The target is a response regulator receiver domain protein from Leptospira.

Target sequence: MEKLKSDVSIHLGIFDFNMPGLSGINLIRETKKIIKNPKFKLLVLSVEDKPEIISNALFNGADAWMIKPFNNEQLIKQVTELFGSDASL

Starting nanobody, numbered sequentially along the chain: QVQLVQSGGGLVQAGGSLRLSCAASVRGFSVLSLGWYRQAPGKQRELVADIDDDGLPDYADSGKGRFTISRDNAKNTVYLQMNRLKPEDTAVYYCHALLSNDIYRIAWGQGTQVTVSS

The predicted pose of the binder on its target:
């Protein structure tokens, strides 16, 4: 949290939640309140696959959700697509 | 590639009507749903209406019976017809798309102001 707040060049945050609950949703929401960079994208990684949990996270500030397991090629592809032509990673 | 461009909105007197439009440009994703959220000053975003990939609409209680969501597949555009508007409908209205491929993703339109005067 503090590192993301102090570095305006950060374009990607990754939250790795094993079992996100209400505290995970609150963290997503607070991160988006603090980081005002319009290019900042928040990606959630989780084994959780229930649509209502995923949808709740996306509506509360997550930009994408990846269901584990996945390989490095899948991760790189999805990060690239999340930023489209303006990716800076 | 995902872009949602909203149009419509503005100032209307109570009892009036507005139609919001959202043109979606989506490549590489399945569109699981399209819909509208709104946010009034000092409040959290709330659902207004949603339409899933089978075309089944869902309405929040606040607009039920007054609002109609629809889509035009030829134009890839979703509409929200808002009738009998009340001052409490004043908010910024956001189009959204719930998207899926190897991940789940949400896209938002830029938002449009709806102001209902008494």
């Amino acid at each position: 949290m503090e590192k993301l707040k102090s570095d305006v060049s950060i374009h990607l945050g990754i939250f790795d939640f094993n079992m996100p609950g209400l505290s995970g949703i609150n963290l997503i929401r607070e991160t988006k309140k603090i980081i005002k960079n319009p290019k900042f994208k928040l990606l959630v990684l989780s084994v959780e696959d229930k649509p209502e949990i995923i949808s709740n996270a996306l509506f509360n500030g997550a930009d994408a959700w990846m269901i584990k397991p996945f390989n490095n090629e899948q991760l790189i592809k999805q990060v690239t697509e999340l930023f489209g032509s303006d990716a800076s990673l | 590639q995902v872009q949602l461009v909203q149009s419509g909105g503005g100032l209307v007197q109570a009892g009036g009507s507005l139609r919001l439009s959202c043109a979606a440009s989506v490549r590489g994703f399945s569109v699981l749903s399209l819909g509208w959220y709104r946010q009034a000053p000092g409040k959290q975003r709330e659902l207004v209406a949603d339409i899933d990939d089978d075309g089944l609409p869902d309405y929040a209680d606040s607009g039920k019976g007054r609002f109609t969501i629809s889509r035009d597949n030829a134009k890839n555009t979703v509409y929200l017809q808002m009738n009998r508007l009340k001052p409490e409908d004043t908010a910024v209205y956001y189009c959204h798309a719930l998207l899926s491929n190897d991940i789940y993703r949400i896209a938002w339109g830029q938002g449009t102001q709806v102001t209902v005067s008494s």

All structures and binding outcomes here are model predictions, not measurements.

## Variant 1

In the binder's CDR3, Asn101 and Asp102 graze target Gln78, Asp102 also skims Lys77, and Ile103 rests on target Met66 and Gln78. What does N101R/D102G/I103L do?

Predicted binding is far stronger, and this becomes the running best. The binder shifts, Leu103 adds target Ala64, Leu82 and a backbone hydrogen bond to Gln78, and binder Val2 and Phe29 reach target Leu89. Better hydrophobic burial may explain the gain, though no edit is isolated.

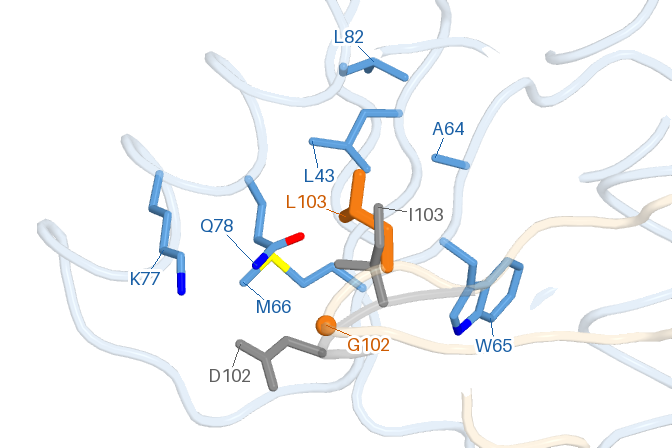
I103L and D102G near target Ala64, Met66, Gln78 and Leu82, with old side chains gray, new ones orange and target residues blue. Dashes in these pictures mark polar contacts in a single prediction; the discussion ignores those that don't recur across predictions.

## Variant 2

Binder Leu98 contacts target Pro51, while Gly102 brushes target Trp65, Met66 and Gln78. How does L98Q/G102P fare?

It ranks far lower. Gln98 hydrogen-bonds to target Ser55 and Pro102 meets Gln78, but the binder moves, losing contacts with target Leu89 and Phe59. A polar residue or a stiffer loop may fit poorly.

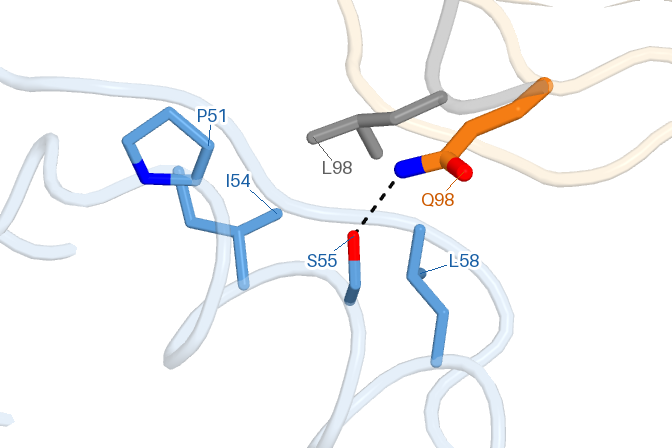
L98Q near target Pro51, Ile54, Ser55 and Leu58.

## Variant 3

Binder Phe29 lies against target Leu89, and Arg101 skims target Gln78 and Glu81. Binder Arg105 contacts target Ala64 and Leu89 and hydrogen-bonds to the Ala87 backbone. What follows from F29V/R101K/R105K?

The calculation strongly disfavors it. Val29 hardly reaches target Leu89, Lys101 loses Glu81, and Lys105 keeps only Ala64. Charge is conserved, so reach and hydrogen-bond geometry probably matter.

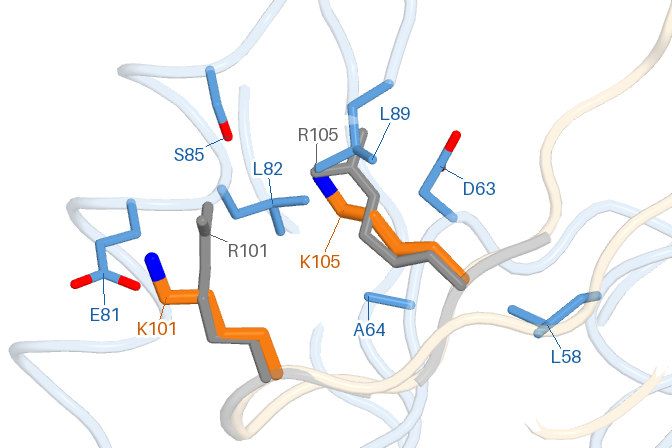
R105K and R101K near target Ala64, Glu81 and Leu89.

## Variant 4

Binder Gly102 lightly touches the target, while Leu103 nestles among target Ala64, Met66, Gln78 and Leu82. What is the effect of G102M/L103W?

This is a much poorer predicted binder, with no reliable placement on the target. The two larger residues may crowd the site.

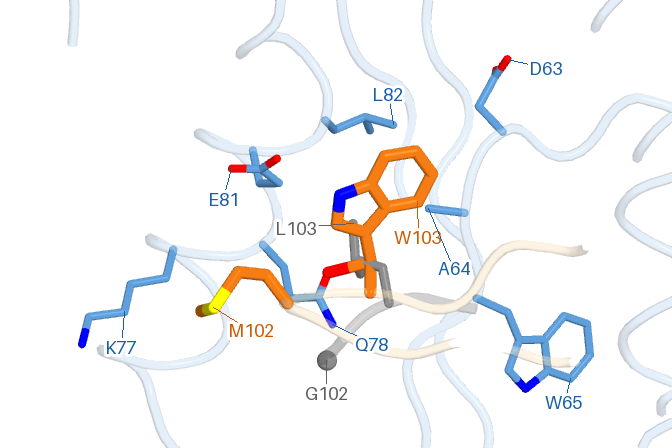
L103W and G102M near target Ala64, Trp65, Gln78 and Leu82.

## Variant 5

Binder Leu98 touches target Pro51, and Leu103 occupies the site beside target Met66. How does L98V/L103I compare?

By the model, it is far less likely to bind, and its position is uncertain. Both replacements branch close to the backbone, so shape may matter as well as hydrophobicity.

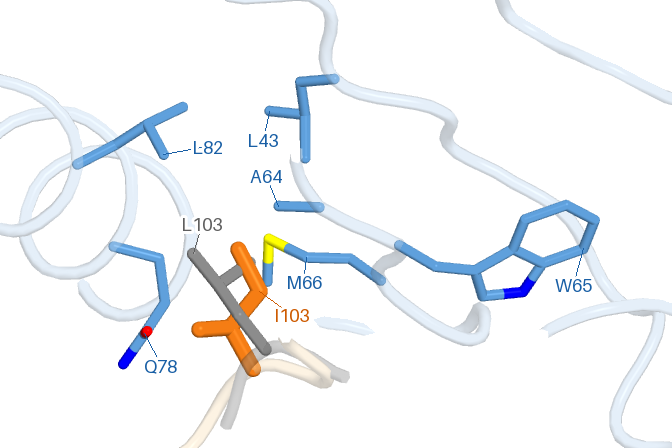
L103I near target Ala64, Met66, Gln78 and Leu82.

## Variant 6

Leu32 in the binder's CDR1 grazes target Pro51, and Gly102 skims target Trp65, Met66 and Gln78. What happens with L32M/G102V?

Predicted binding is much weaker, and no dependable complex emerges. Such light contacts explain little, though the loop may need glycine's flexibility.

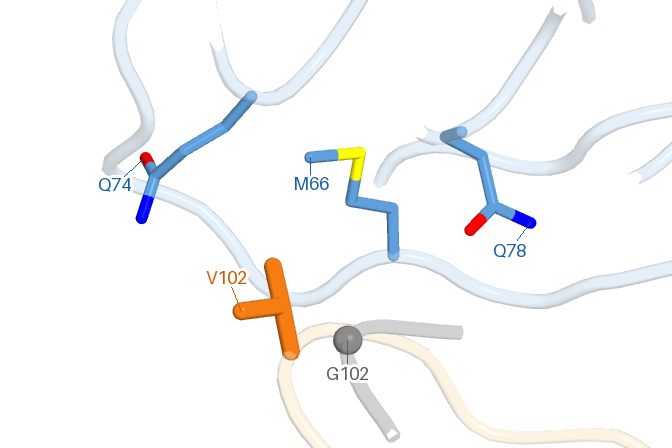
G102V near target Met66, Gln74 and Gln78.

## Variant 7

Binder Phe29 covers target Leu89. Binder Tyr104 lies against target Ile54, Trp65 and Ile67, with a backbone-to-backbone hydrogen bond to Trp65. Where does F29G/Y104M rank?

It ranks far lower, without a trustworthy placement. Removing both aromatic rings plausibly costs too much packing surface.

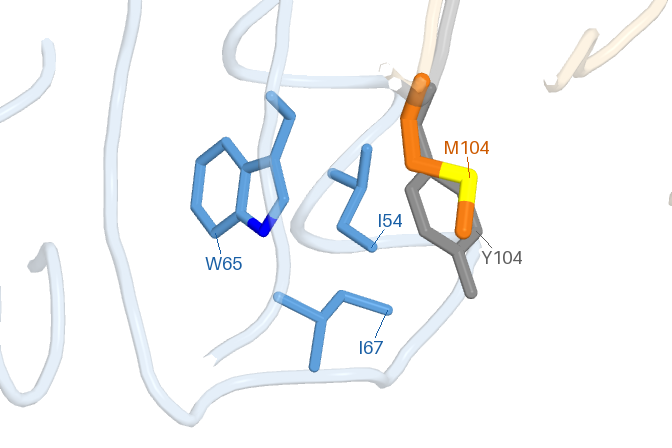
Y104M near target Ile54, Trp65 and Ile67.

## Variant 8

Binder Leu32 and Gly102 touch the target lightly, while Arg105 engages target Ala64, Ala87 and Leu89. What does L32Y/G102M/R105M bring?

It is heavily disfavored by the calculation, which cannot place it with confidence. Methionine cannot supply arginine's side-chain hydrogen bonds, but the added bulk at 32 or 102 could equally be responsible.

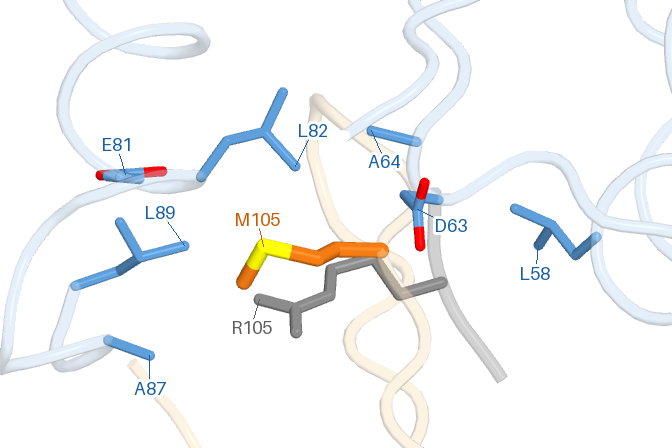
R105M near target Ala64, Ala87 and Leu89.

## Variant 9

Ser33 in the binder's CDR1 has no consistent target contact. How does S33L fare?

It is a better predicted binder and becomes the running best. Leu33 reaches target Pro51, although binder Ile106 loses target Ser55. This lone edit earns the credit, probably by covering proline's nonpolar ring.

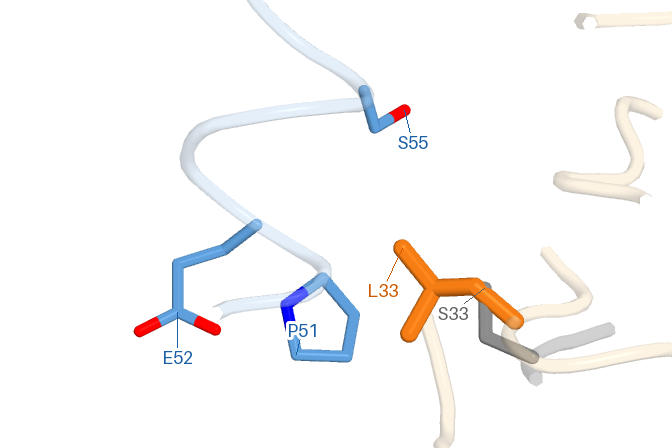
S33L near target Pro51, Glu52 and Ser55.

## Variant 10

In CDR3, binder Leu99 contacts target Leu89, and Ile106 contacts target Leu58. What does L99V/I106L do?

It ranks higher, and both edits join the running best. Val99 keeps target Leu89, while Leu106 spans target Ser55, Leu58 and Phe59. Broader coverage of this helix is the likely reason, though the edits are not tested separately.

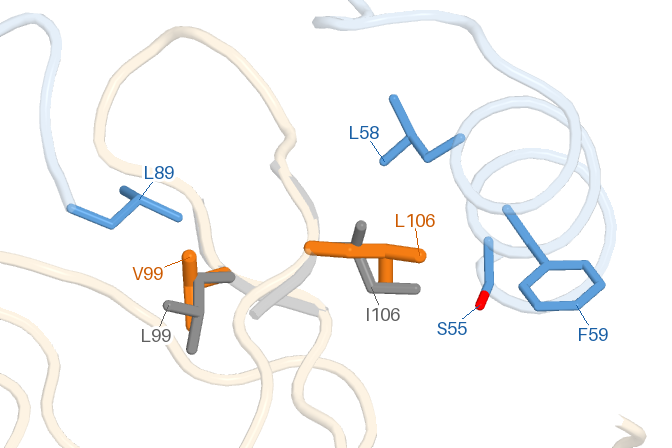
I106L and L99V near target Ser55, Leu58, Phe59 and Leu89.

## Variant 11

Binder Leu98 now touches target Pro51 and Ile54, Leu103 sits by target Met66 and Leu82, and Tyr104 lies along target Trp65. What comes of L98Y/L103R/Y104G?

Predicted binding is far weaker, with no reliable binding mode. The edits enlarge one contact residue, put charge at a largely nonpolar site and remove a ring, any of which could disrupt the fit.

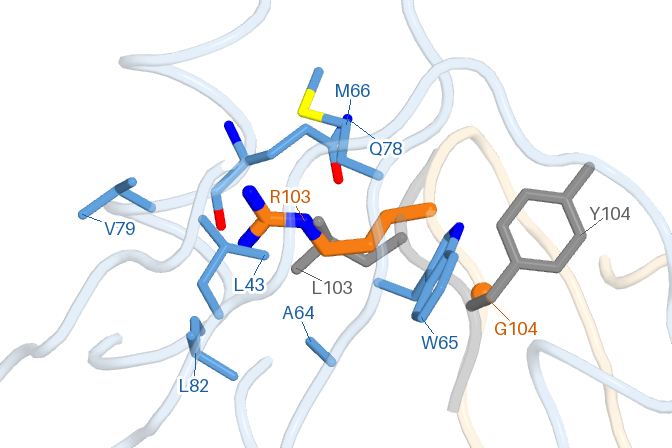
L103R and Y104G, laid onto the earlier design's pose, near target Ala64, Trp65, Met66 and Leu82.

## Variant 12

Binder Gly102 brushes target Gln78, Tyr104 pairs with the backbone of target Trp65, and Arg105 bonds to that of target Ala87. How does G102V/Y104F/R105K compare?

The model finds it much less likely to bind. Val102 gains target Lys77, Glu81 and a backbone hydrogen bond to Gln78, and Phe104 keeps the ring's contacts. However, the Trp65 and Ala87 bonds disappear and Lys105 only grazes target Leu58. Since tyrosine's hydroxyl did not make the Trp65 bond, the loop has probably moved.

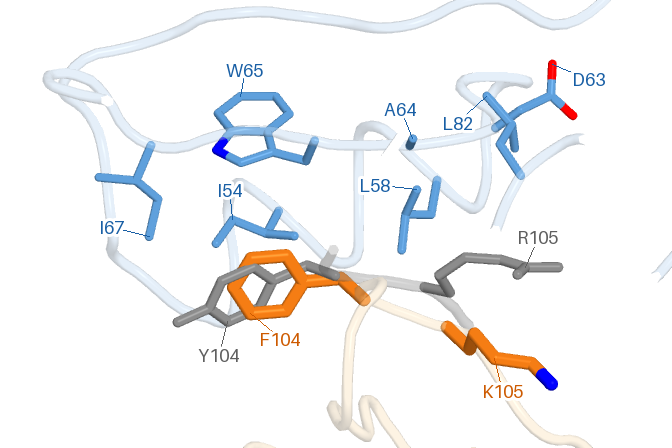
Y104F and R105K near target Ile54, Leu58, Ala64 and Trp65.

## Variant 13

Binder Phe29 rests on target Leu89, Ala107 skims it, and Leu33 covers target Pro51. What is the effect of F29S/L33F/A107I?

It ranks much lower. Phe33 keeps target Pro51, but binder residues 2, 29, 99 and 107 all lose target Leu89. That loss probably outweighs a new hydrogen bond from binder Arg105 to target Ser85.

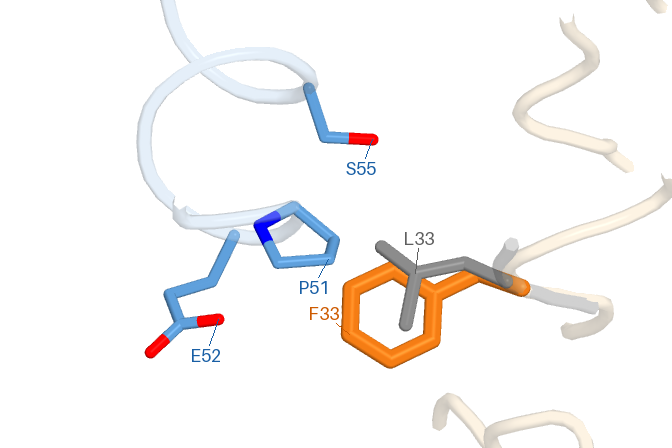
L33F near target Pro51, Glu52 and Ser55.

## Variant 14

Binder Phe29 touches target Leu89, Arg101 now forms a salt bridge with target Glu81, and Tyr104 contacts target Ile54, Trp65 and Ile67. What happens with F29V/R101L/Y104R?

The result is a far poorer predicted binder. Arg104 preserves tyrosine's contacts, but Leu101 cannot form the salt bridge and Val29 leaves target Leu89. Binder Arg105 also approaches target Lys41, so charge repulsion may add to these losses.

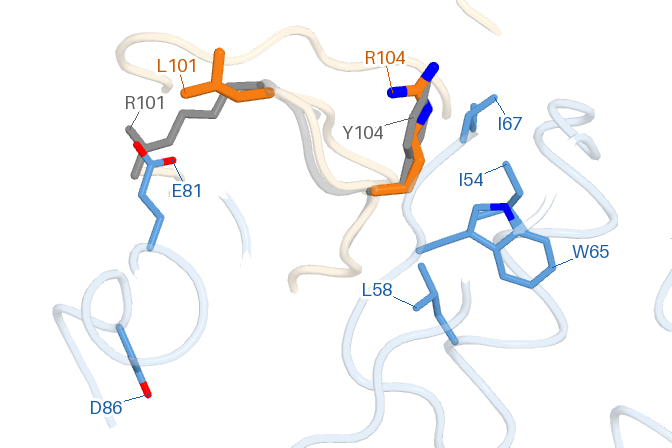
Y104R and R101L near target Ile54, Trp65, Ile67 and Glu81.

## Variant 15

Binder Leu33 and Leu98 share target Pro51, Leu98 also meets Ile54, and Arg105 engages target Ala64, Ala87 and Leu89. Where does L33M/L98I/R105Y rank?

It ranks lower. Met33 moves to target Ser55, Ile98 to Ser55 and Leu58, and Tyr105 only brushes Leu58 and Asp63. Binder Leu32 picks up target Pro51 and Ile54, apparently too little to offset the lost Ala87 bond and Leu89 contacts.

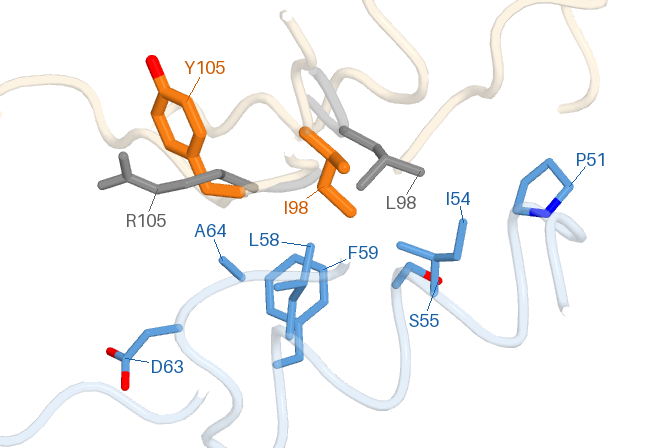
R105Y and L98I near target Ser55, Leu58, Asp63 and Ala64.

## Variant 16

Binder Leu33 contacts target Pro51, and Leu98 contacts Pro51 and Ile54. How does L33F/L98I fare?

Predicted binding is weaker. Phe33 touches target Pro51 and Ser55, while Ile98 again trades Pro51 and Ile54 for Ser55 and Leu58. Binder Leu106 loses target Ser55. The recurring shift suggests that leucine fits position 98 better, though Phe33 may contribute.

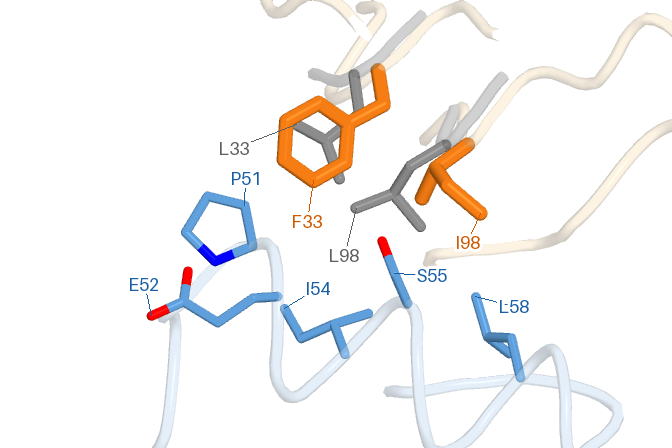
L98I and L33F near target Pro51, Ile54, Ser55 and Leu58.

## The resulting design

Variant 10 is the overall best, carrying S33L/L99V/N101R/D102G/I103L/I106L. It is a far better predicted binder than the start, with a confidently modelled interface.

Its sequence: QVQLVQSGGGLVQAGGSLRLSCAASVRGFSVLLLGWYRQAPGKQRELVADIDDDGLPDYADSGKGRFTISRDNAKNTVYLQMNRLKPEDTAVYYCHALVSRGLYRLAWGQGTQVTVSS

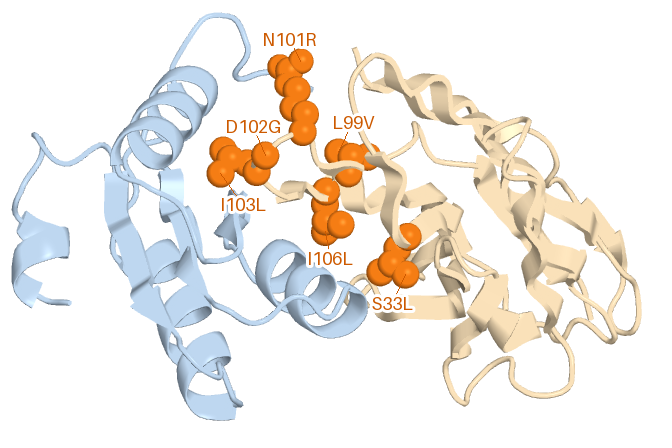
The whole final complex, with the target pale blue, the binder pale orange and side chains that differ from the start as orange spheres.

## What this target wants

The predictions favor a largely hydrophobic interface centered on CDR3. Binder Leu103 fits among target Ala64, Met66, Gln78 and Leu82, while Tyr104 covers target Ile54 and Ile67 and pairs with the Trp65 backbone. Leucines at binder positions 33, 98 and 106 line the target helix from Pro51 to Phe59, with framework Tyr37, Arg45 and Trp108 around Phe59. Binder Val2, Phe29 and Val99 gather on target Leu89.

Arginine is favored at binder position 101, opposite target Glu81, and at 105, where it reaches the target's Ala87 backbone. Glycine is favored at 102.

The calculations argue against shrinking binder Phe29, adding a side chain at 102, or replacing Leu98, Leu103, Tyr104 or either CDR3 arginine, even with similar residues. These cautions come from combined edits, so each position's share remains uncertain.